Designing an antibody against a DUF3870 domain-containing protein

The target is a DUF3870 domain-containing protein from Bacillota, possibly one domain of a longer chain. Its site spans helices, strands and loops, and mixes charged side chains with small nonpolar ones.

Target sequence: MYNKNTVYVIGHGKTSNDNAITERFKIFFIGFIIDTETDEIVDIGCSTTIPTTEEFIAGIFVGRKFDKFYEDIEQEVIRRYFGSSQKAIVVAYKDALKKYQEVKEKYY

Starting antibody Fv: VH: EVQLVQSGAEVKKPGASVKVSCKASGYSFRWFSIHWVRQAPGQGLEWIGGIKIYSGKKVYRRKFQGRVTMTADTSTSTVYMELSSLRSEDTAVYYCARTPPRRFANVWGQGTLVTVSS VL: DVQVTQSPSSLSASVGDRVTITCRSSQSLLDGDGKNKLSWYLHKPGKAPQLLIYEASNRESGVPDRFSGSGSGTDFTLTISSLQPEDFATYYCMQSITEPYTFGQGTKVEIK

The two are predicted to dock like this:
């Protein structure tokens, strides 16, 4: 379904209070499908079961570039997403971006 | 590659209906909307309306409200636009266009000529 | 409804010329996310429209860098720095800040 030039990178939204306790099995994460030729985010999926929530998060990210950290993406989350996972979204974004940069350097 | 392939040209009489299909191929379709834009001979581009693929939500320009219906078949990745009570001024090329979040109409179908003549 | 008006309606130019097209909106296109909801399209007879610029100044992937967009609020400009033979077409601006989405009347760029 996805072009062979895309990669799937998963960012985890665990915060600094993610401790050694394994009972936190509901880890927030966002999977990003990224076109490595354009650095464009072409799809996302996240760990929510609420379709409206996933659609809203997708609206923030899909169509954006993934070549660097964009402060306006973080600010859009802060200004528009008022739920318990607000910080987790930003952390997942940063985590996935770091992983994507490693993939680009090593393979692309 | 993302492609939108539309159904072929149609000739209709006034008062009839036309249903234009727009088949999408590629990936990441669920977060996009499909919008319809037309161009009558010698005229500019005119937005008709759109449908969000994931939610099925629709919006129509007021002048078409009551005459236009947009539907999506996710199993075939196809969107339909039906325009009823056709008039001669509805003669135009009709385009479907994929609209990702944050940017309008970044991929277009090839266009479908609808001619309304008596 | 938000109206967008282009200037000029047509122009004649030669290959290599710098071309400037303006688009004026009846109200601000600057959205709460800090982005201007203004796009530019190229349209040739017999072909589908092609997105050139989105959010006033962002070039769509695959669009040559001779195309640039600028402006904010109500006044916007498309610039073609050095016109090429394939650039003879009609250009449209379009606002997507509020429904109904509306296009400018078009600017036809013709060979001199």
């Amino acid at each position: 379904m996805y072009n062979k030039n895309t990669v799937y990178v998963i960012g985890h939204g665990k915060t600094s209070n993610d401790n050694a306790i394994t009972e936190r099995f509901k880890i927030f994460f966002i999977g990003f499908i990224i076109d490595t030729e354009t650095d464009e985010i072409v799809d996302i999926g996240c760990s929510t079961t609420i379709p409206t929530t996933e659609e809203f998060i997708a609206g923030i990210f899909v169509g954006r570039k993934f070549d660097k950290f964009y402060e306006d993406i973080e600010q859009e989350v802060i200004r528009r997403y008022f739920g318990s996972s607000q910080k987790a979204i930003v952390v997942a974004y940063k985590d996935a971006l770091k992983k994507y940069q490693e993939v680009k350097e090593k393979y692309y | 590659e993302v492609q939108l392939v539309q159904s072929g040209a149609e000739v209709k009489k006034p008062g009839a209906s036309v249903k234009v299909s727009c088949k999408a191929s590629g990936y990441s379709f669920r977060w996009f909307s499909i919008h319809w834009v037309r161009q009558a001979p010698g005229q500019g581009l005119e937005w008709i309306g759109g449908i969000k693929i994931y939610s099925g939500k629709k919006v129509y320009r007021r002048k078409f409200q009551g005459r236009v219906t947009m539907t999506a078949d996710t199993s075939t990745s196809t969107v339909y636009m039906e325009l009823s009570s056709l008039r001669s001024e509805d003669t135009a090329v009709y385009y479907c266009a994929r609209t990702p979040p944050r940017r309008f109409a970044n991929v277009w179908g090839q266009g479908t000529l609808v001619t309304v003549s008596s | 409804d938000v109206q967008v008006t282009q200037s000029p309606s047509s122009l004649s130019a030669s290959v290599g010329d710098r071309v400037t097209i303006t688009c004026r909106s009846s109200q601000s296109l600057l959205d709460g996310d800090g982005k201007n909801k203004l796009s530019w399209y190229l349209h040739k007879p017999g072909k589908a429209p092609q997105l050139l610029i989105y959010e006033a100044s962002n070039r769509e992937s695959g669009v040559p860098d001779r195309f640039s967009g600028s402006g904010s609020g109500t006044d916007f400009t498309l610039t073609i720095s050095s016109l090429q033979p394939e650039d003879f077409a009609t250009y449209y601006c379009m606002q997507s800040i509020t429904e109904p989405y509306t296009f400018g009347q078009g600017t036809k760029v013709e060979i001199k």

The site includes target strand residues around Asp43, a helix bearing Glu55, a loop from Val62 to Arg64, and a helical stretch from Asp72 to Arg80. Antibody residues are marked heavy or light and numbered sequentially along each chain. All structures and binding effects here come from computation, and none has been measured. Each round builds on the running best, initially the starting design.

Problem: The starting design has no reliably predicted pose, so heavy Lys52 in CDR-H2 has no assigned contacts. What does heavy Lys52Arg do?

Solution: The change is computed to be neutral and is dropped. Exchanging one positive side chain for another leaves the pose unresolved.

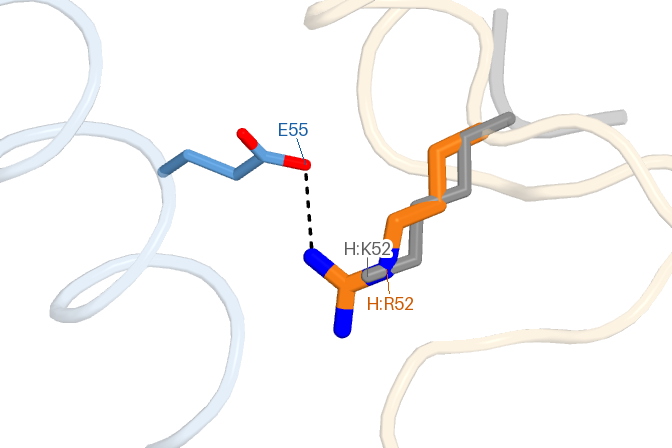
Heavy Lys52Arg with target Glu55, showing the old side chain in gray, the new in orange and the target in blue. Throughout, dashed lines are the polar contacts of just the one model drawn; the text goes by what most predictions agree on, which may be fewer bonds.

Problem: Heavy Arg102 in CDR-H3 also has no defined partner. How does heavy Arg102Trp fare?

Solution: It is computed to be favorable and gives a new running best. A pose emerges in which the tryptophan hydrogen-bonds to the backbone of target Val62 and lies against Gly63 and Arg64. Its broad ring and NH donor probably suit this exposed stretch of backbone.

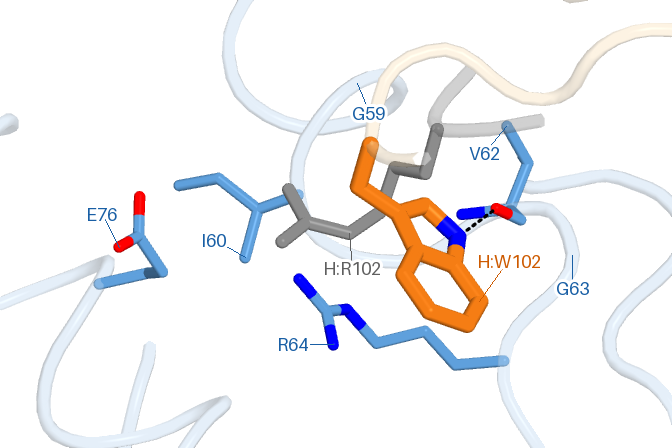
Heavy Arg102Trp with target Val62, Gly63 and Arg64.

Problem: Heavy Trp31 in CDR-H1 hydrogen-bonds to target Asp43 and rests against it, Glu54, Glu55, Ala58 and Val62. What follows from heavy Trp31Phe?

Solution: The computed effect is neutral, and tryptophan stays. Phenylalanine loses the hydrogen bond but keeps the packing and adds target Ile44, suggesting that aromatic coverage matters more here than that bond.

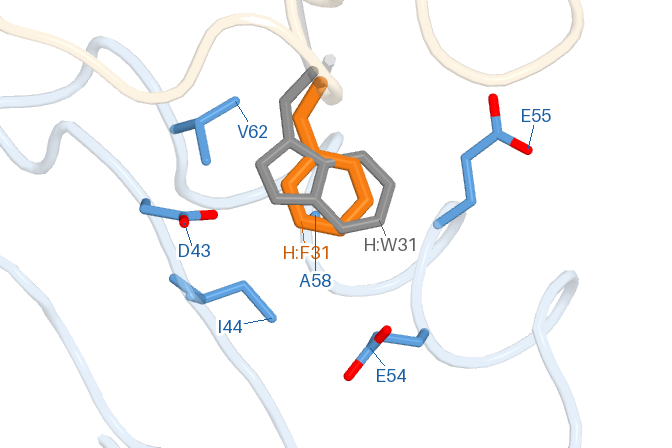
Heavy Trp31Phe with target Asp43, Ile44, Ala58 and Val62.

Problem: Heavy Tyr54 in CDR-H2 leans on target Glu55. What happens with heavy Tyr54Arg?

Solution: Predicted binding is about the same, so tyrosine remains. Arginine keeps the contact and forms a salt bridge with target Glu55, whose benefit may be offset by the cost of drawing both charges out of water.

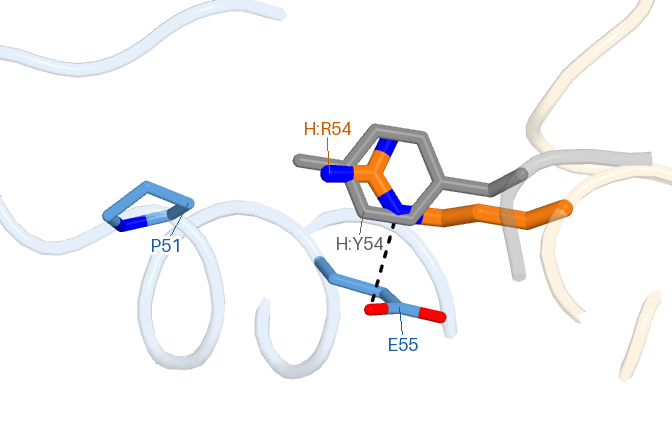
Heavy Tyr54Arg with target Pro51 and Glu55.

Problem: In CDR-H1, heavy Ser28 hydrogen-bonds to target Asp43 and, backbone to backbone, to Val42, while heavy Phe32 contacts target Val62 and Gly63. Heavy Pro100 in CDR-H3 grazes that same pair. How do heavy Ser28Val, Phe32Tyr and Pro100Leu fare together?

Solution: The combination is computed to be strongly favorable and becomes the running best. Valine sits against target Val42 and Asp43 without the hydrogen bonds, tyrosine contacts Val62, and leucine only brushes Val62 and Gly63. Heavy Tyr54 gains target Pro51, while heavy Tyr27, Arg98 and Pro101 lose their respective contacts with target Val42, Glu40 and Gly59. These contacts do not explain so large a gain. Removing a proline may let the loop settle differently, but no single change can be credited.

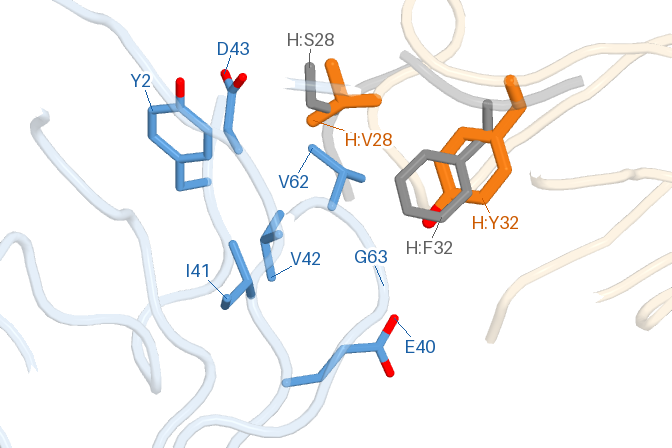
Heavy Phe32Tyr and Ser28Val with target Val42, Asp43, Val62 and Gly63.

Problem: Heavy Trp31 spans the target surface from Asp43 to Val62, heavy Tyr32 touches target Val62, and heavy Tyr54 meets target Pro51 and Glu55. What comes of heavy Trp31Phe, Tyr32Val and Tyr54Lys?

Solution: This set is computed to be strongly unfavorable and is discarded. No dependable pose remains. Since phenylalanine alone is tolerated in an earlier design, losing the two tyrosine rings is a plausible cause, though the round does not isolate it.

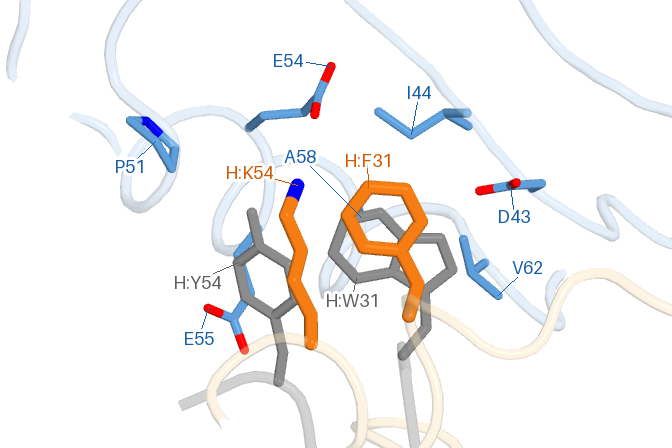
Heavy Trp31Phe and Tyr54Lys with target Asp43, Pro51, Glu55 and Val62.

Problem: Heavy Arg30 in CDR-H1 forms a salt bridge with target Asp43, to which heavy Trp31 hydrogen-bonds. Light Gly32 in CDR-L1 just reaches target Arg79. What do heavy Arg30Gly, heavy Trp31Tyr and light Gly32Asp do?

Solution: Together they are computed to be strongly unfavorable, and the running best stands. The pose again becomes uncertain. Replacing a charged anchor with flexible glycine could loosen CDR-H1, but the other changes may contribute.

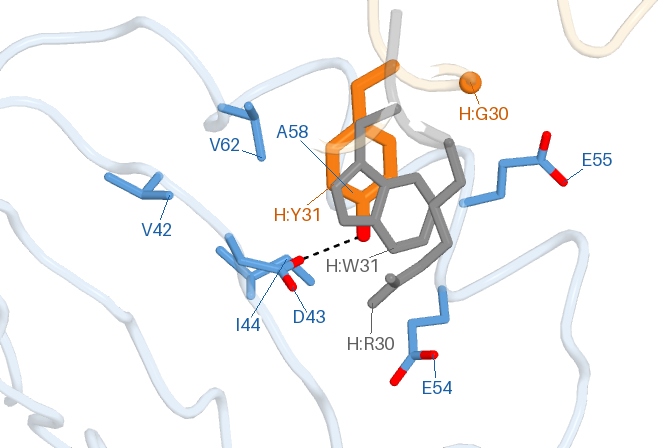
Heavy Trp31Tyr and Arg30Gly with target Asp43, Glu55 and Val62.

Problem: Light Gly32 makes only faint contact with target Arg79. How does light Gly32Ile compare?

Solution: It is computed to be neutral and is not kept. Isoleucine rests against target Arg79, and heavy Arg103 gains a salt bridge with target Glu40, so extra contacts need not improve a design.

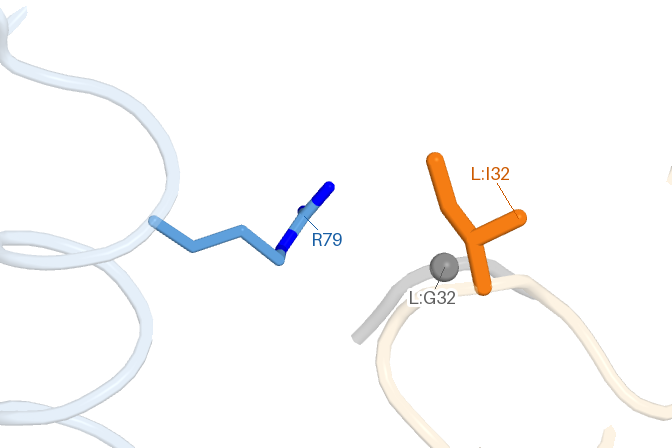
Light Gly32Ile with target Arg79.

Problem: Light Asp33 in CDR-L1 lies near target Glu76, which is also negative. What is the effect of light Asp33Val?

Solution: The change is computed to be favorable and joins the running best. Valine packs against target Arg79 and Arg80, the light Gly32 backbone hydrogen-bonds to target Arg79, and heavy Pro101 regains target Gly59. Valine probably eases repulsion and suits the arginines' hydrocarbon stems, although light Asp31 now sits near target Glu76.

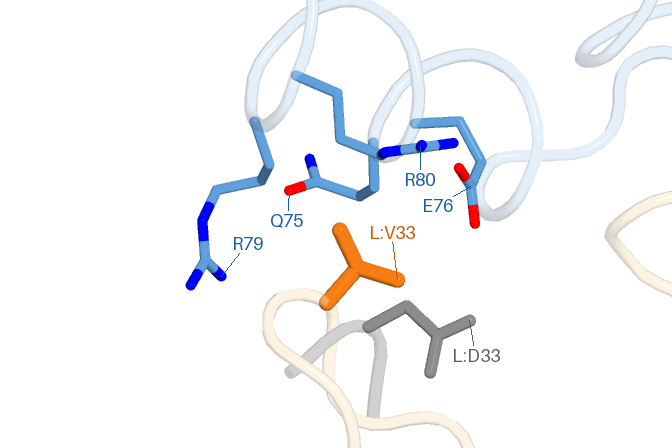
Light Asp33Val with target Glu76, Arg79 and Arg80.

Problem: Light Gly32 now has a backbone hydrogen bond to target Arg79. What does light Gly32Ile do in this setting?

Solution: The computed result is again neutral, and glycine stays. Isoleucine trades that bond for packing against target Arg80, while light Val33 exchanges target Arg79 for Gln75. The gains and losses appear to cancel.

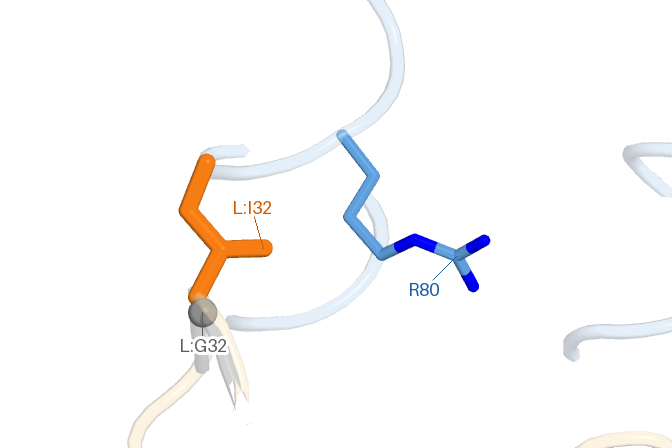
Light Gly32Ile with target Arg80.

Problem: Heavy Arg103 in CDR-H3 skims target Glu40 and Gly63. What about heavy Arg103Thr?

Solution: It is computed to be unfavorable, so arginine is retained. Threonine finds no lasting partner, and heavy Trp102 loses its hydrogen bond. Packing also disappears between heavy Pro101 and target Gly59, and between light Lys35 and target Asp72. Arginine may help position the loop despite touching little itself.

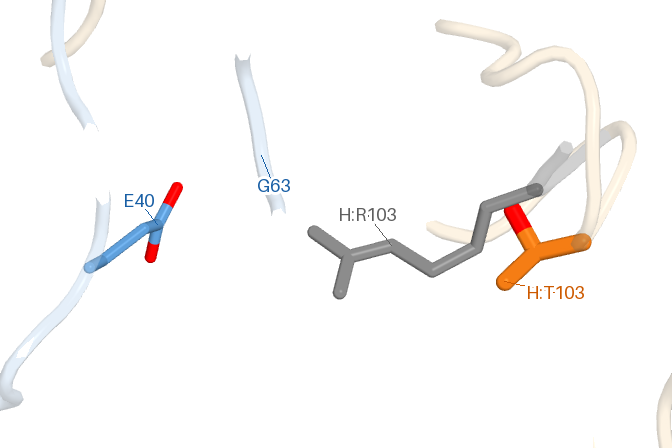
Heavy Arg103Thr with target Glu40 and Gly63.

Problem: Heavy Trp102 hydrogen-bonds to the target Val62 backbone and covers Gly63 and Arg64. How does heavy Trp102Val turn out?

Solution: The change is computed to be strongly unfavorable and is rejected. Valine touches only target Arg64. Heavy Val28 shifts from target Val42 to Tyr2, and new bonds from heavy Arg103 to target Glu40 and Gly63 do not compensate. The likely reason is that valine's side chain has neither the ring's reach nor its donor.

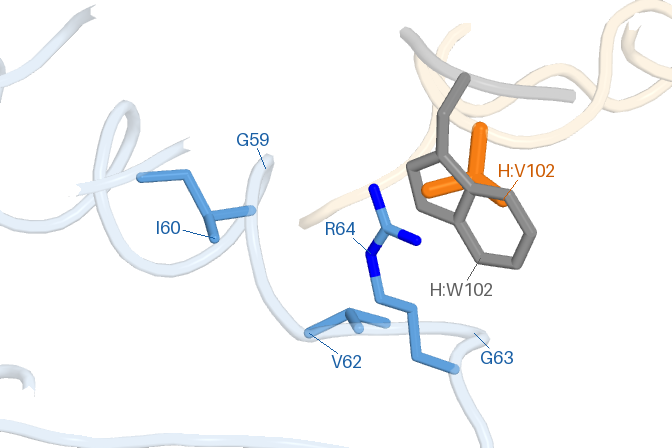
Heavy Trp102Val with target Val62, Gly63 and Arg64.

Problem: Heavy Tyr54 contacts target Pro51 and Glu55, neighboring heavy Ser55 grazes that glutamate, and light Gly32 hydrogen-bonds to target Arg79. What results from heavy Tyr54Leu, heavy Ser55Lys and light Gly32Asp?

Solution: The trio is computed to be unfavorable and is set aside. Lysine and aspartate form salt bridges with target Glu55 and Arg79, respectively, but leucine misses Pro51. Heavy Trp102 loses its hydrogen bond, heavy Trp31 and Pro101 lose some packing, and light Glu55 approaches the like-charged target Asp72. These scattered costs seem to outweigh the new charge pairs.

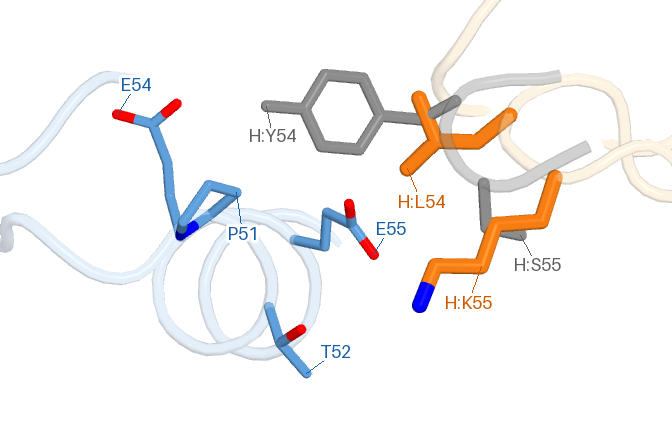
Heavy Tyr54Leu and Ser55Lys with target Pro51 and Glu55.

Problem: Heavy Val28 lies against target Val42 and Asp43. What does heavy Val28Ile bring?

Solution: The computed effect is neutral, leaving valine in place. Isoleucine keeps target Asp43 and swaps Val42 for Tyr2, apparently an even trade.

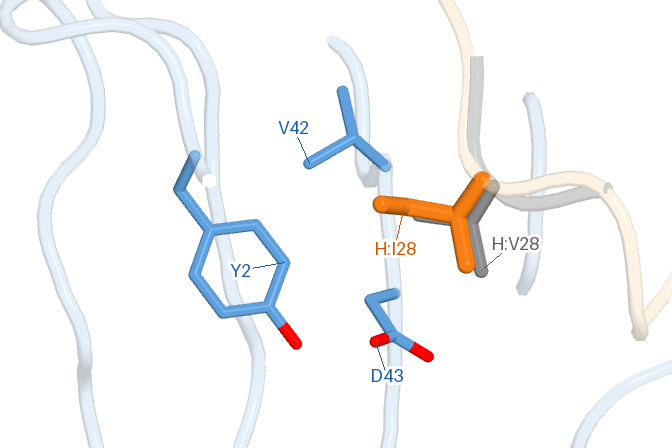
Heavy Val28Ile with target Tyr2, Val42 and Asp43.

Problem: Heavy Ser55 brushes target Glu55, light Gly32 hydrogen-bonds to target Arg79, and light Val33 contacts target Arg79 and Arg80. How do heavy Ser55Asn, light Gly32Gln and light Val33Asp fare?

Solution: They are computed to be unfavorable and are not adopted. Asparagine has no stable contact, while glutamine hydrogen-bonds to target Arg79. Aspartate forms a salt bridge with that arginine but again lies near target Glu76, and heavy Trp102 loses its hydrogen bond. Renewed repulsion would fit the earlier result at light position 33, though it is not isolated here.

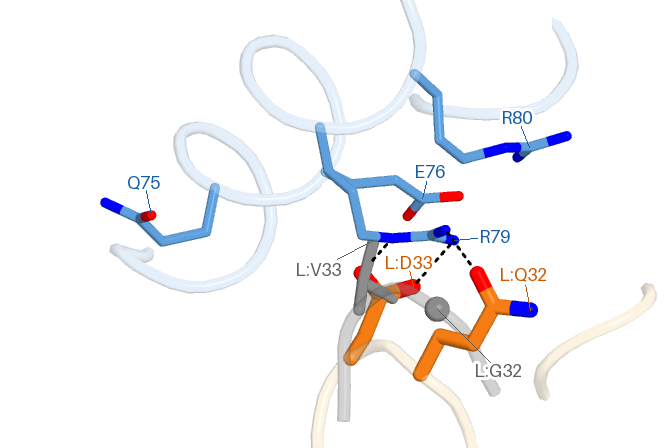
Light Val33Asp and Gly32Gln with target Glu76, Arg79 and Arg80.

The best design overall comes from round nine and carries heavy Ser28Val, Phe32Tyr, Pro100Leu and Arg102Trp with light Asp33Val. Its predicted binding is far better than that of the starting design, with moderate confidence in the modelled interface.

Final sequence: VH: EVQLVQSGAEVKKPGASVKVSCKASGYVFRWYSIHWVRQAPGQGLEWIGGIKIYSGKKVYRRKFQGRVTMTADTSTSTVYMELSSLRSEDTAVYYCARTLPWRFANVWGQGTLVTVSS VL: DVQVTQSPSSLSASVGDRVTITCRSSQSLLDGVGKNKLSWYLHKPGKAPQLLIYEASNRESGVPDRFSGSGSGTDFTLTISSLQPEDFATYYCMQSITEPYTFGQGTKVEIK

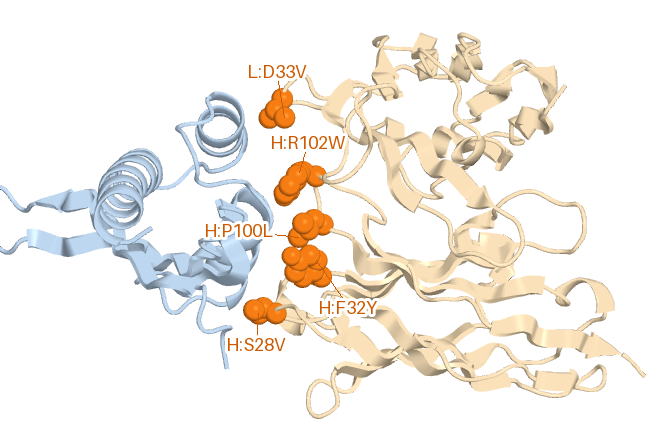
The final complex, with the target pale blue, the antibody pale orange and side chains that differ from the start as orange spheres.

Against this target, the predictions favor tryptophan at heavy 102, covering the target loop and hydrogen-bonding to its Val62 backbone, with heavy Arg103 beside it. They favor an aromatic ring at heavy 31 and a nonpolar side chain such as valine at light 33, against target Arg79 and Arg80. Heavy Val28, Tyr32 and Leu100 are supported as a group, with isoleucine also tolerated at heavy 28. Heavy Tyr54 adds packing, and salt bridges join heavy Arg30 to target Asp43 and light Lys35 to target Asp72, though neither bridge is tested alone.

The predictions argue against a small side chain at heavy 102, an acid at light 33, or replacing several CDR-H1 and CDR-H2 aromatics at once. Added salt bridges to target Glu40, Glu55 or Arg79 come with no net computed gain, so preserving the aromatic packing and the hydrogen bond from heavy Trp102 takes priority.